Side-chain replacements in an antibody Fv directed at Eubacterium thiamine diphosphokinase

This site on Eubacterium thiamine diphosphokinase posed a mixed chemical problem. A binder had to cover a helix-borne tryptophan and a neighbouring aliphatic patch while accommodating the amides and charged side chains beside them.

Target sequence: MLSVERAVESGYNEIEIFGGTGGRIDHTVANFQTMLWASKQNVKIKMTDKNHVYFMITNDTLEIKGKDGADLSVFAFGGDAKGVTIKGGKYQAENVTLTMDNPTAVSNSFIGKKVRISVESGSLLVIAAK

Starting Fv: VH: EVQLVQSGAEVKKPGSSVKVSCKASGGSFSQALVSWVRQAPGQGLEWMGGILVIFNITNYAQKFQGRVTITADESTSTAYMELSSLRSEDTAVYYCARVEQSGNEEKGSWGQGTLVTVSS VL: NFMLTQPHSVSESPGKTVTISCTRSSGSIGGYFVYWYQQRPGSAPTTVIYRNTERPSGVPDRFSGSIDSSSNSASLTISGLKTEDEADYYCQSASGSNNLRVFGGGTKLTVL

Predicted structure:
């Protein structure tokens, strides 16, 4: 069972996952599914573990800032994501389509400034290394 | 089978508060998203707010922000909605509605409704 | 803020097919789940469609839901219409801004 601690920040409900519970990947996938379902219920969740921060956004914009050089990955989740725009990272993208069945997700990095990620139609799983 | 049983009808004076309960039997209460919806006489359905129980996450309609408080008690499988500073236009039937994930399916149910009458 | 617009009323004969529209004023209809509820007079609503197109157990397969991104709308279609289908029908969806969930205004279905 995941240990969960809630905080509220900038319209997001922050949940901390303690202890990486044995490194169980099936729990990680289930968490992403819960975040997707919640985002489609208009419940915004930010999950945090020891090494990463996780966001699920649906038809929305996310602004985040991380440590210079830290990894930032953006995936379509639950279907294709259209109108995806990423600004302020190492690589830019403007109005692209990300498909869920194509593992060429946008791999990016923080470069010391705020990254803005938006999607016009669909959902994105955003994973930021700490 | 999930059933939702709400507290009984109430008559209230303007300026007071009402707290309606919604007790679940069956299903997994912790996994539920419980919404509160009201319906004034002869009118449509109006969403007031909801709670995702497992994370204790509440959302409220802007119209009710500051007047409504939604809570849940996992030990009794009961959700609550409290509406303060009541006015005559708050006269309505108040419903709880519950949605939960069950495997790859979504289960939903509605309480029987609680009539709240606000009159002097 | 967004609105979901439904026709105020629709009517059709038994055995025929009726479609009730639910048009979203802003934001994509496909971005958030659309739900459909049936409410008979004096009763609590019941869910007839969840997650855009899915039927709960016990809801006849003549009820179907669909999404049309080109018109930015959802639809509830009832085929083989029965007199017991006479009720008010509401759609519901959400938005990421202002933590908003919205019901449509409702559609009174009359079966004549």
């Amino acid at each position: 069972m995941l240990s969960v601690e809630r905080a509220v920040e900038s319209g997001y409900n922050e949940i901390e996952i303690f202890g990486g519970t044995g490194g169980r990947i099936d729990h990680t996938v289930a968490n992403f599914q819960t975040m997707l379902w919640a985002s489609k219920q208009n419940v915004k969740i930010k999950m945090t573990d020891k090494n990463h921060v996780y966001f699920m956004i649906t038809n929305d914009t996310l602004e985040i800032k991380g440590k210079d050089g830290a990894d930032l990955s953006v995936f379509a989740f639950g279907g294709d994501a259209k109108g995806v725009t990423i600004k302020g990272g190492k690589y830019q993208a403007e109005n692209v389509t990300l498909t869920m069945d194509n593992p060429t997700a946008v791999s990016n990095s923080f470069i010391g400034k705020k990254v803005r990620i938006s999607v016009e139609s669909g959902s994105l799983l955003v994973i930021a290394a700490k | 089978e999930v059933q939702l049983v709400q507290s009984g009808a109430e008559v209230k004076k303007p300026g007071s508060s009402v707290k309606v309960s919604c007790k679940a039997s069956g299903g997994s209460f912790s996994q539920a998203l419980v919404s509160w919806v009201r319906q004034a006489p002869g009118q449509g359905l109006e969403w007031m707010g909801g709670i995702l129980v497992i994370f204790n996450i509440t959302n409220y309609a802007q119209k009710f922000q500051g007047r409504v408080t939604i809570t849940a008690d996992e030990s009794t499988s009961t959700a609550y909605m409290e509406l303060s500073s009541l006015r005559s236009e708050d006269t309505a039937v108040y419903y709880c509605a519950r949605v939960e994930q069950s495997g790859n399916e979504e289960k939903g149910s509605w309480g029987q409704g609680t009539l709240v009458t606000v009159s002097s | 803020n967004f609105m979901l617009t439904q026709p105020h009323s629709v009517s059709e004969s038994p055995g025929k097919t009726v479609t009730i529209s639910c048009t979203r004023s802003s934001g994509s209809i496909g971005g958030y789940f659309v739900y459909w509820y049936q409410q008979r007079p004096g009763s609590a609503p019941t869910t007839v469609i969840y997650r855009n197109t899915e039927r709960p157990s016990g809801v006849p397969d003549r009820f179907s839901g669909s999404i049309d991104s080109s018109s930015n709308s959802a639809s509830l279609t009832i085929s083989g219409l029965k007199t017991e289908d006479e009720a008010d029908y509401y759609c519901q969806s959400a938005s990421g801004s202002n933590n908003l969930r919205v019901f449509g205004g409702g559609t009174k279905l009359t079966v004549l």

All structures and binding effects described here were computed, not measured. Binder residues carry the prefix H: (heavy) or L: (light) and are numbered sequentially along each chain; unprefixed residues belong to the target.

Initially, H:Phe55 and H:Ile57 covered the patch around Ile45, while H:Leu33 and CDR-H3 surrounded Trp37. The light chain met Lys40 and Gln41 on the helix and Asn42 in the following loop. The starting Fv served as the first running best.

(1) Per the model, H:Q101R + L:F33W probably impaired recognition of the target. H:Gln101 in CDR-H3 had rested against Trp37, and L:Phe33 in CDR-L1 against Lys40. The larger side chains may have crowded the helix, but the mutant could not be placed reliably, so its contacts were unknown.

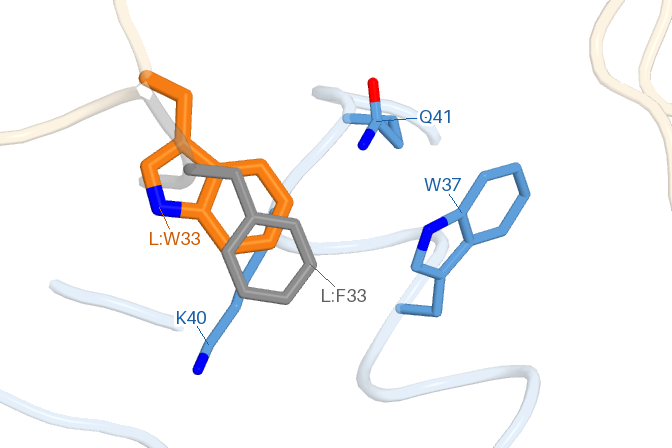
L:F33W near Trp37, Lys40 and Gln41, with the old side chain gray, the new one orange and target residues blue. These views use one predicted model apiece and draw its polar contacts as dashes; only those that persist from model to model count as bonds in the text.

(2) In the H:L52V + L:G31L mutant, predicted recognition was poorer. H:Leu52 in CDR-H2 had grazed Trp37, Val43 and Ile45, and L:Gly31 in CDR-L1 had just reached Thr58 and Asn59. No dependable complex emerged, and these marginal contacts did not explain the loss.

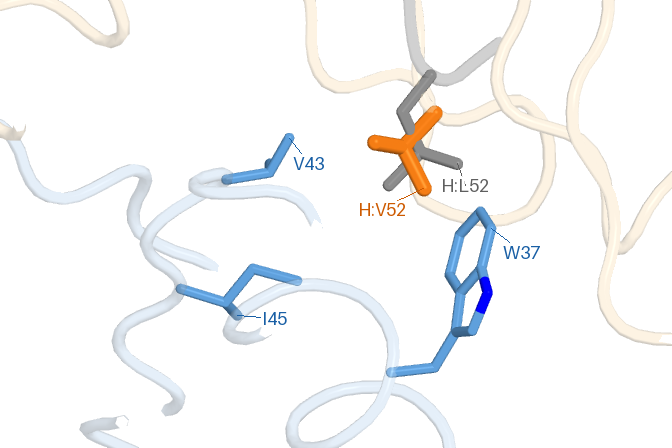
H:L52V beside target Trp37, Val43 and Ile45.

(3) Introducing H:L52W + L:R101L was predicted to lower binding. L:Arg101 in CDR-L3 had hydrogen-bonded to both the backbone and side chain of Gln41, which a leucine side chain cannot do. Tryptophan meanwhile added bulk where H:Leu52 had skimmed the target. With the new arrangement uncertain, either replacement could have been responsible.

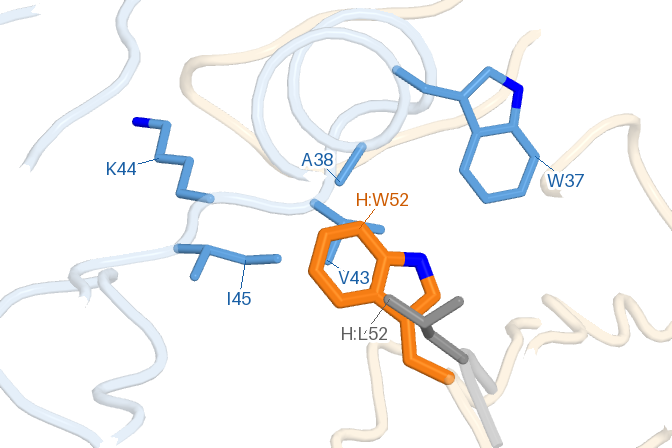
H:L52W laid onto the earlier design's pose, near Trp37, Ala38, Val43 and Ile45.

(4) H:N59M + L:F33Y was expected to strengthen the complex. H:Asn59 in CDR-H2 had only brushed Asn42 and Val43, whereas methionine settled against Val43, plausibly a better match for that nonpolar side chain. L:Tyr33 preserved the ring contact with Lys40, and L:Arg101 lost its bond to the Gln41 side chain while keeping the backbone one. This mutant became the running best.

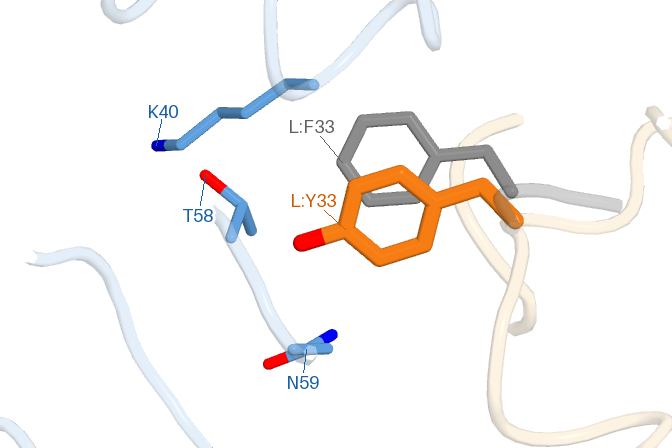
L:F33Y near Lys40, Thr58 and Asn59, with the old binder laid onto the new pose.

(5) The computed effect of L:L100I + L:R101Q on binding was strongly detrimental. In CDR-L3, L:Leu100 had lain at the edge of Asn42 while L:Arg101 held the Gln41 backbone. No credible binding mode was found. Losing arginine's reach and charge, or adding a β-branched neighbour, may have unsettled the loop.

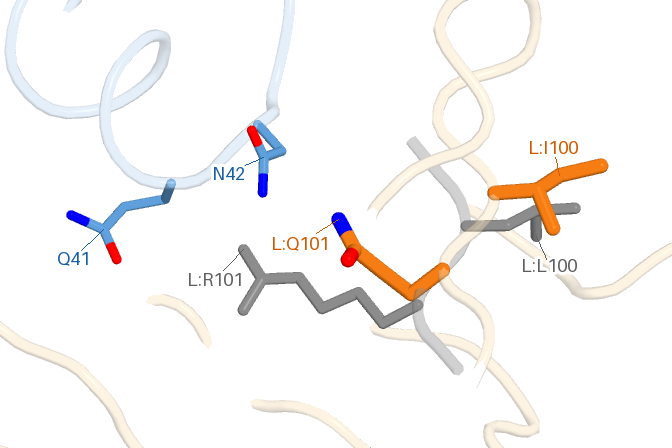
L:L100I + L:R101Q beside target Gln41 and Asn42.

(6) Per the model, L:R51E + L:R101Y probably impaired recognition. Glutamate removed a positive CDR-L2 charge near Lys40 and hydrogen-bonded to Trp37, while tyrosine lay against Gln41 and retained the backbone bond. However, the Fv shifted, gaining CDR-L1 contacts with Trp37 and Lys40 but losing a bond from H:Glu106 to Gln41. The rearrangement may have outweighed the locally attractive chemistry.

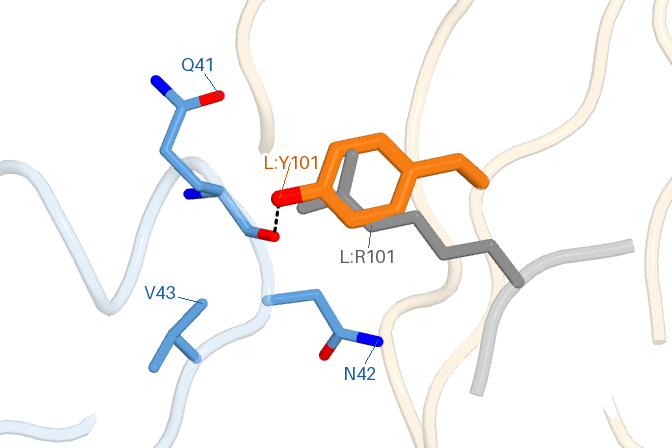
L:R101Y beside target Gln41, Asn42 and Val43.

(7) In the L:R51W + L:S97Y mutant, modelled recognition was much poorer. L:Arg51 had faced the like charge of Lys40, and L:Ser97 in CDR-L3 had lightly touched Ser10 and Gly11. The large aromatic groups may have been hard to accommodate, although no trustworthy structure was available to show this.

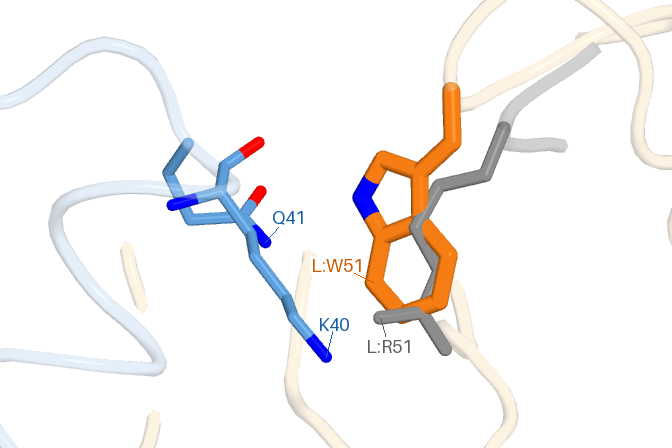
L:R51W beside target Lys40 and Gln41.

(8) Introducing H:Q101P + L:G31R was predicted to raise binding. Where glycine had scarcely reached Asn59, L:Arg31 lay along Asp60 and formed a salt bridge with it. H:Pro101 kept the Trp37 contact and may have stiffened CDR-H3. Elsewhere, H:Phe55 reached Leu2 and the H:Thr58 backbone bonded to Arg6, while H:Ile57 left Ile15. Both replacements entered the running best, their separate contributions unresolved.

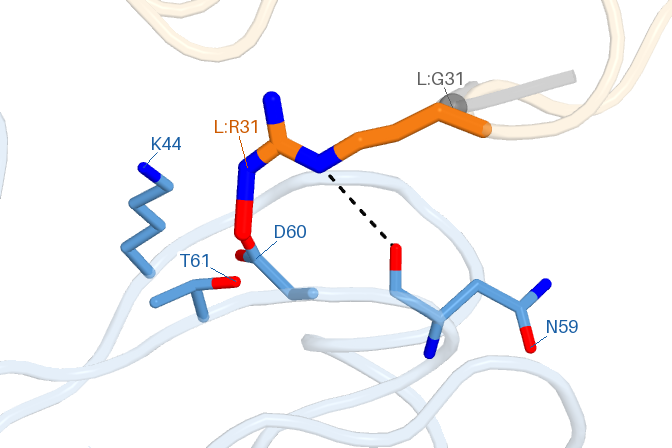
L:G31R near target Lys44, Asn59, Asp60 and Thr61.

(9) H:M59E + H:P101M was expected to weaken the complex greatly. H:Met59 had covered Val43, and H:Pro101 had leaned on Trp37. The mutant's position was unresolved, but a carboxylate would be costly to bury against valine, and methionine would release proline's constraint on the loop.

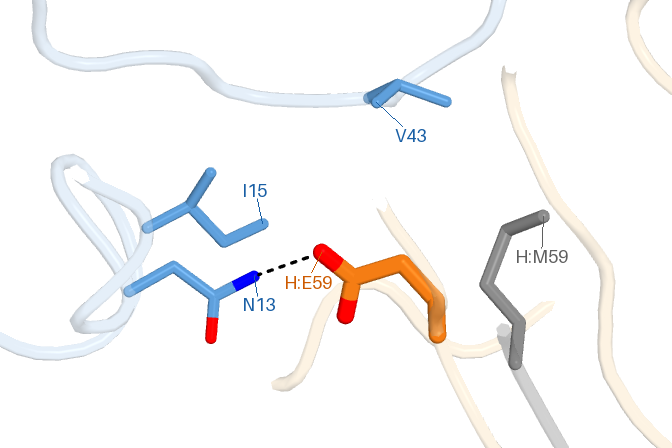
H:M59E near target Asn13, Ile15 and Val43.

(10) The predicted effect of H:I57N + L:N99D on binding was detrimental. H:Ile57 in CDR-H2 had spanned Asn13, Val43 and Ile45; asparagine retained only Ile45, suggesting that this surface preferred a hydrocarbon. In CDR-L3, L:Asp99 had no lasting partner, whereas asparagine had grazed Gly11, Asn13 and Asn42. H:Phe55 also lost Leu2, and new contacts from H:Leu33 to Val43 and L:Arg101 to the Asn42 backbone apparently did not compensate.

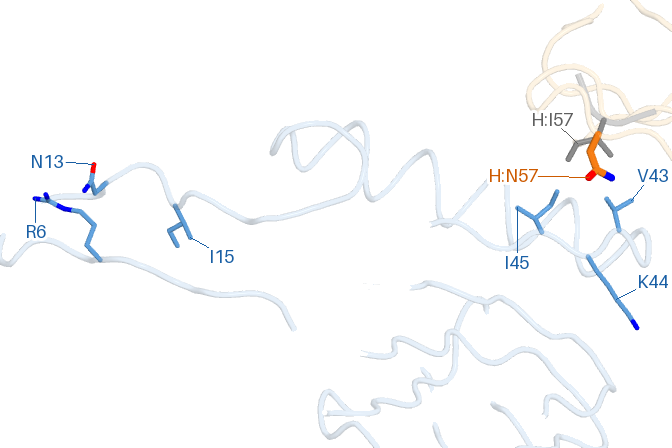
H:I57N near target Asn13, Ile15, Val43 and Ile45.

(11) Per the model, H:P101R + L:R101S probably impaired recognition. H:Arg101 stayed against Trp37 and added a hydrogen bond to the Gln33 backbone, but the short L:Ser101 no longer held Gln41. Other heavy-chain contacts were reshuffled around Trp37 and the aliphatic patch. Losing the light-chain bond or proline's rigidity may have cost more than the new bond supplied.

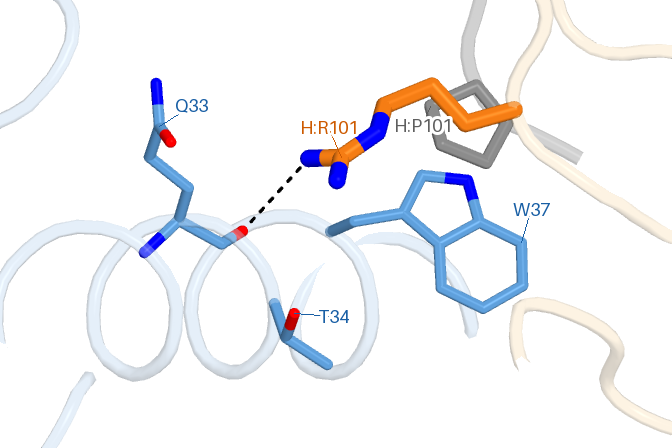
H:P101R beside target Gln33, Thr34 and Trp37.

(12) In the H:F55S + H:V99Y mutant, computed recognition was far poorer. The H:Phe55 ring in CDR-H2 had nestled among Leu2, Ile15, Thr34, Ile45 and Met47, a largely nonpolar surface that serine could not cover. In CDR-H3, tyrosine may also have crowded Trp37 where valine had fitted. Both explanations remained inferences, since the mutant lacked a well-defined complex.

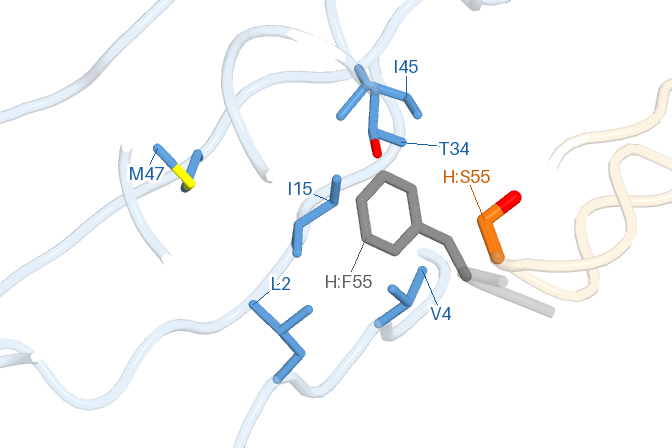
H:F55S among target Leu2, Ile15, Thr34, Ile45 and Met47.

(13) Introducing H:L52F + H:T58W was predicted to leave binding about the same. In CDR-H2, phenylalanine replaced leucine's glancing contacts with fuller ones to Thr34, Trp37, Ala38 and Val43. H:Trp58 kept the backbone bond to Arg6 and also lay against that residue, and the L:Gly96 backbone gained a bond to Lys44. The added contact brought no evident benefit, and neither replacement was retained.

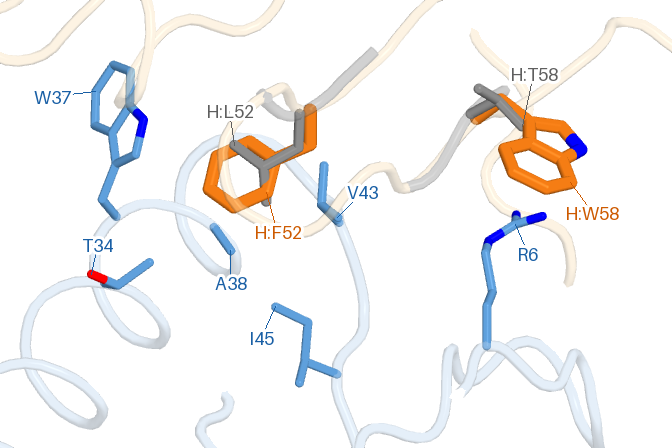
H:L52F + H:T58W near target Arg6, Thr34, Trp37, Ala38 and Val43.

(14) L:Y32H + L:S95E was expected to leave the complex essentially as stable as before. In CDR-L1, histidine exchanged tyrosine's packing against Asn42 for a hydrogen bond. In CDR-L3, glutamate bonded to Asn42 through its backbone just as serine had, which may explain the tolerance there. The running best was unchanged.

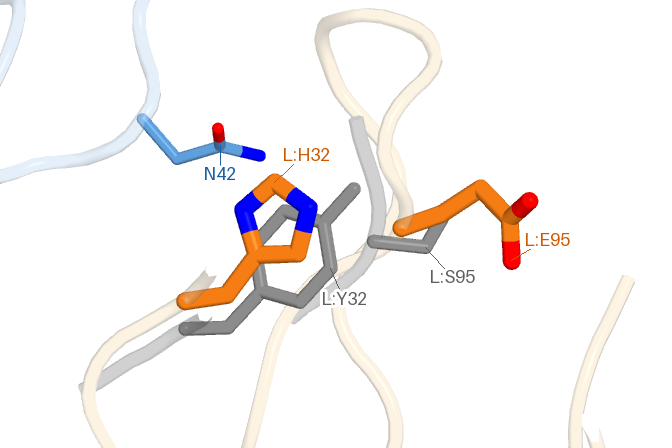
L:Y32H + L:S95E around target Asn42.

(15) The modelled effect of H:E106D + L:Y35K on binding was favorable. H:Glu106 in CDR-H3 had touched Trp37 and bonded to Gln41; the shorter aspartate hydrogen-bonded to both. In CDR-L1, L:Lys35 bonded to Gln41, which tyrosine by then hardly reached. Together they may have satisfied that amide better. H:Leu33 gained Trp37 as the H:Gln31 backbone released it, H:Phe55 traded Met47 for Asn31, and H:Ile57 traded Val43 for Ile15. The pair joined the running best.

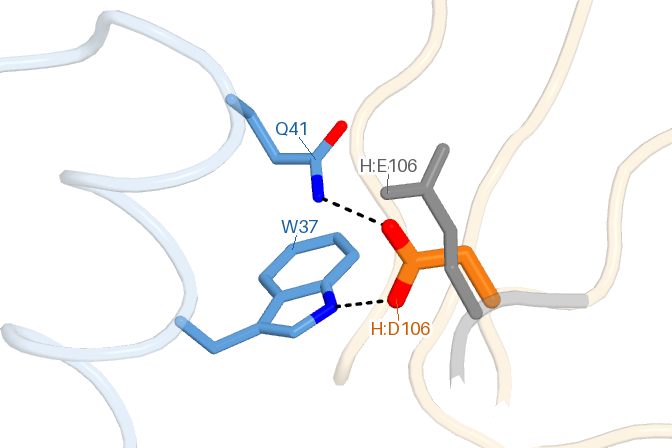
H:E106D beside target Trp37 and Gln41.

(16) Per the model, H:V99A + L:Y33F probably left recognition intact. Alanine still reached Trp37, as valine had. L:Phe33 kept the Lys40 contact and the backbone bond to Asn42 and added Thr58, suggesting that the tyrosine hydroxyl was dispensable here. Neither replacement was carried forward.

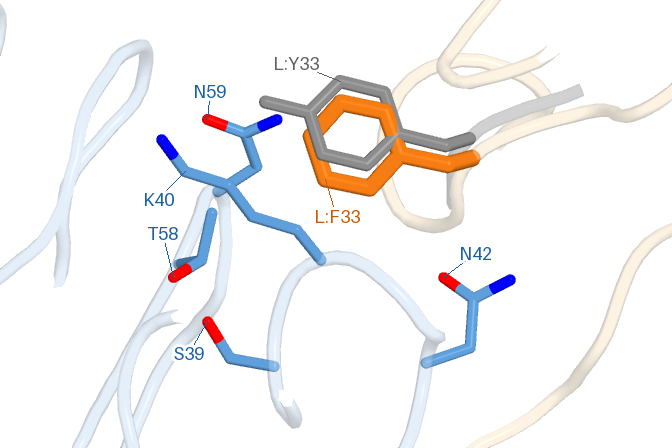
L:Y33F near target Lys40, Asn42 and Thr58.

The best design overall was mutant 15, carrying H:N59M + H:Q101P + H:E106D + L:G31R + L:F33Y + L:Y35K. It was predicted to bind far better than the starting Fv, and its interface was modelled with confidence.

Final Fv: VH: EVQLVQSGAEVKKPGSSVKVSCKASGGSFSQALVSWVRQAPGQGLEWMGGILVIFNITMYAQKFQGRVTITADESTSTAYMELSSLRSEDTAVYYCARVEPSGNEDKGSWGQGTLVTVSS VL: NFMLTQPHSVSESPGKTVTISCTRSSGSIGRYYVKWYQQRPGSAPTTVIYRNTERPSGVPDRFSGSIDSSSNSASLTISGLKTEDEADYYCQSASGSNNLRVFGGGTKLTVL

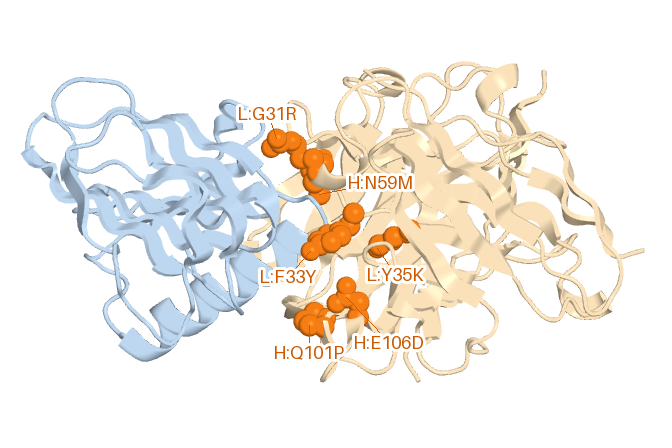
The final complex, with the target pale blue, the binder pale orange and side chains differing from the start as orange spheres.

For this target, the predictions favored nonpolar heavy-chain contacts bordered by specific polar ones, although every inference rested on paired replacements. The Ile15, Val43 and Ile45 patch suited an aromatic H:Phe55 with hydrophobic H:Ile57 and H:Met59. Trp37 suited H:Leu33, a compact H:Pro101 and valine or alanine at H:99. Gln41 was best served by hydrogen bonds with a short acid, H:Asp106, and the long donors L:Lys35 and L:Arg101. The predictions also favored phenylalanine or tyrosine at L:33 against Lys40, and a cationic L:Arg31 opposite Asp60.

They argued against small polar or acidic residues on the aliphatic patch, long flexible side chains in place of H:Pro101, and replacing L:Arg101, which accompanied a predicted loss every time. Neither mutant that removed the like charge at L:Arg51 helped, nor did any that introduced tryptophan.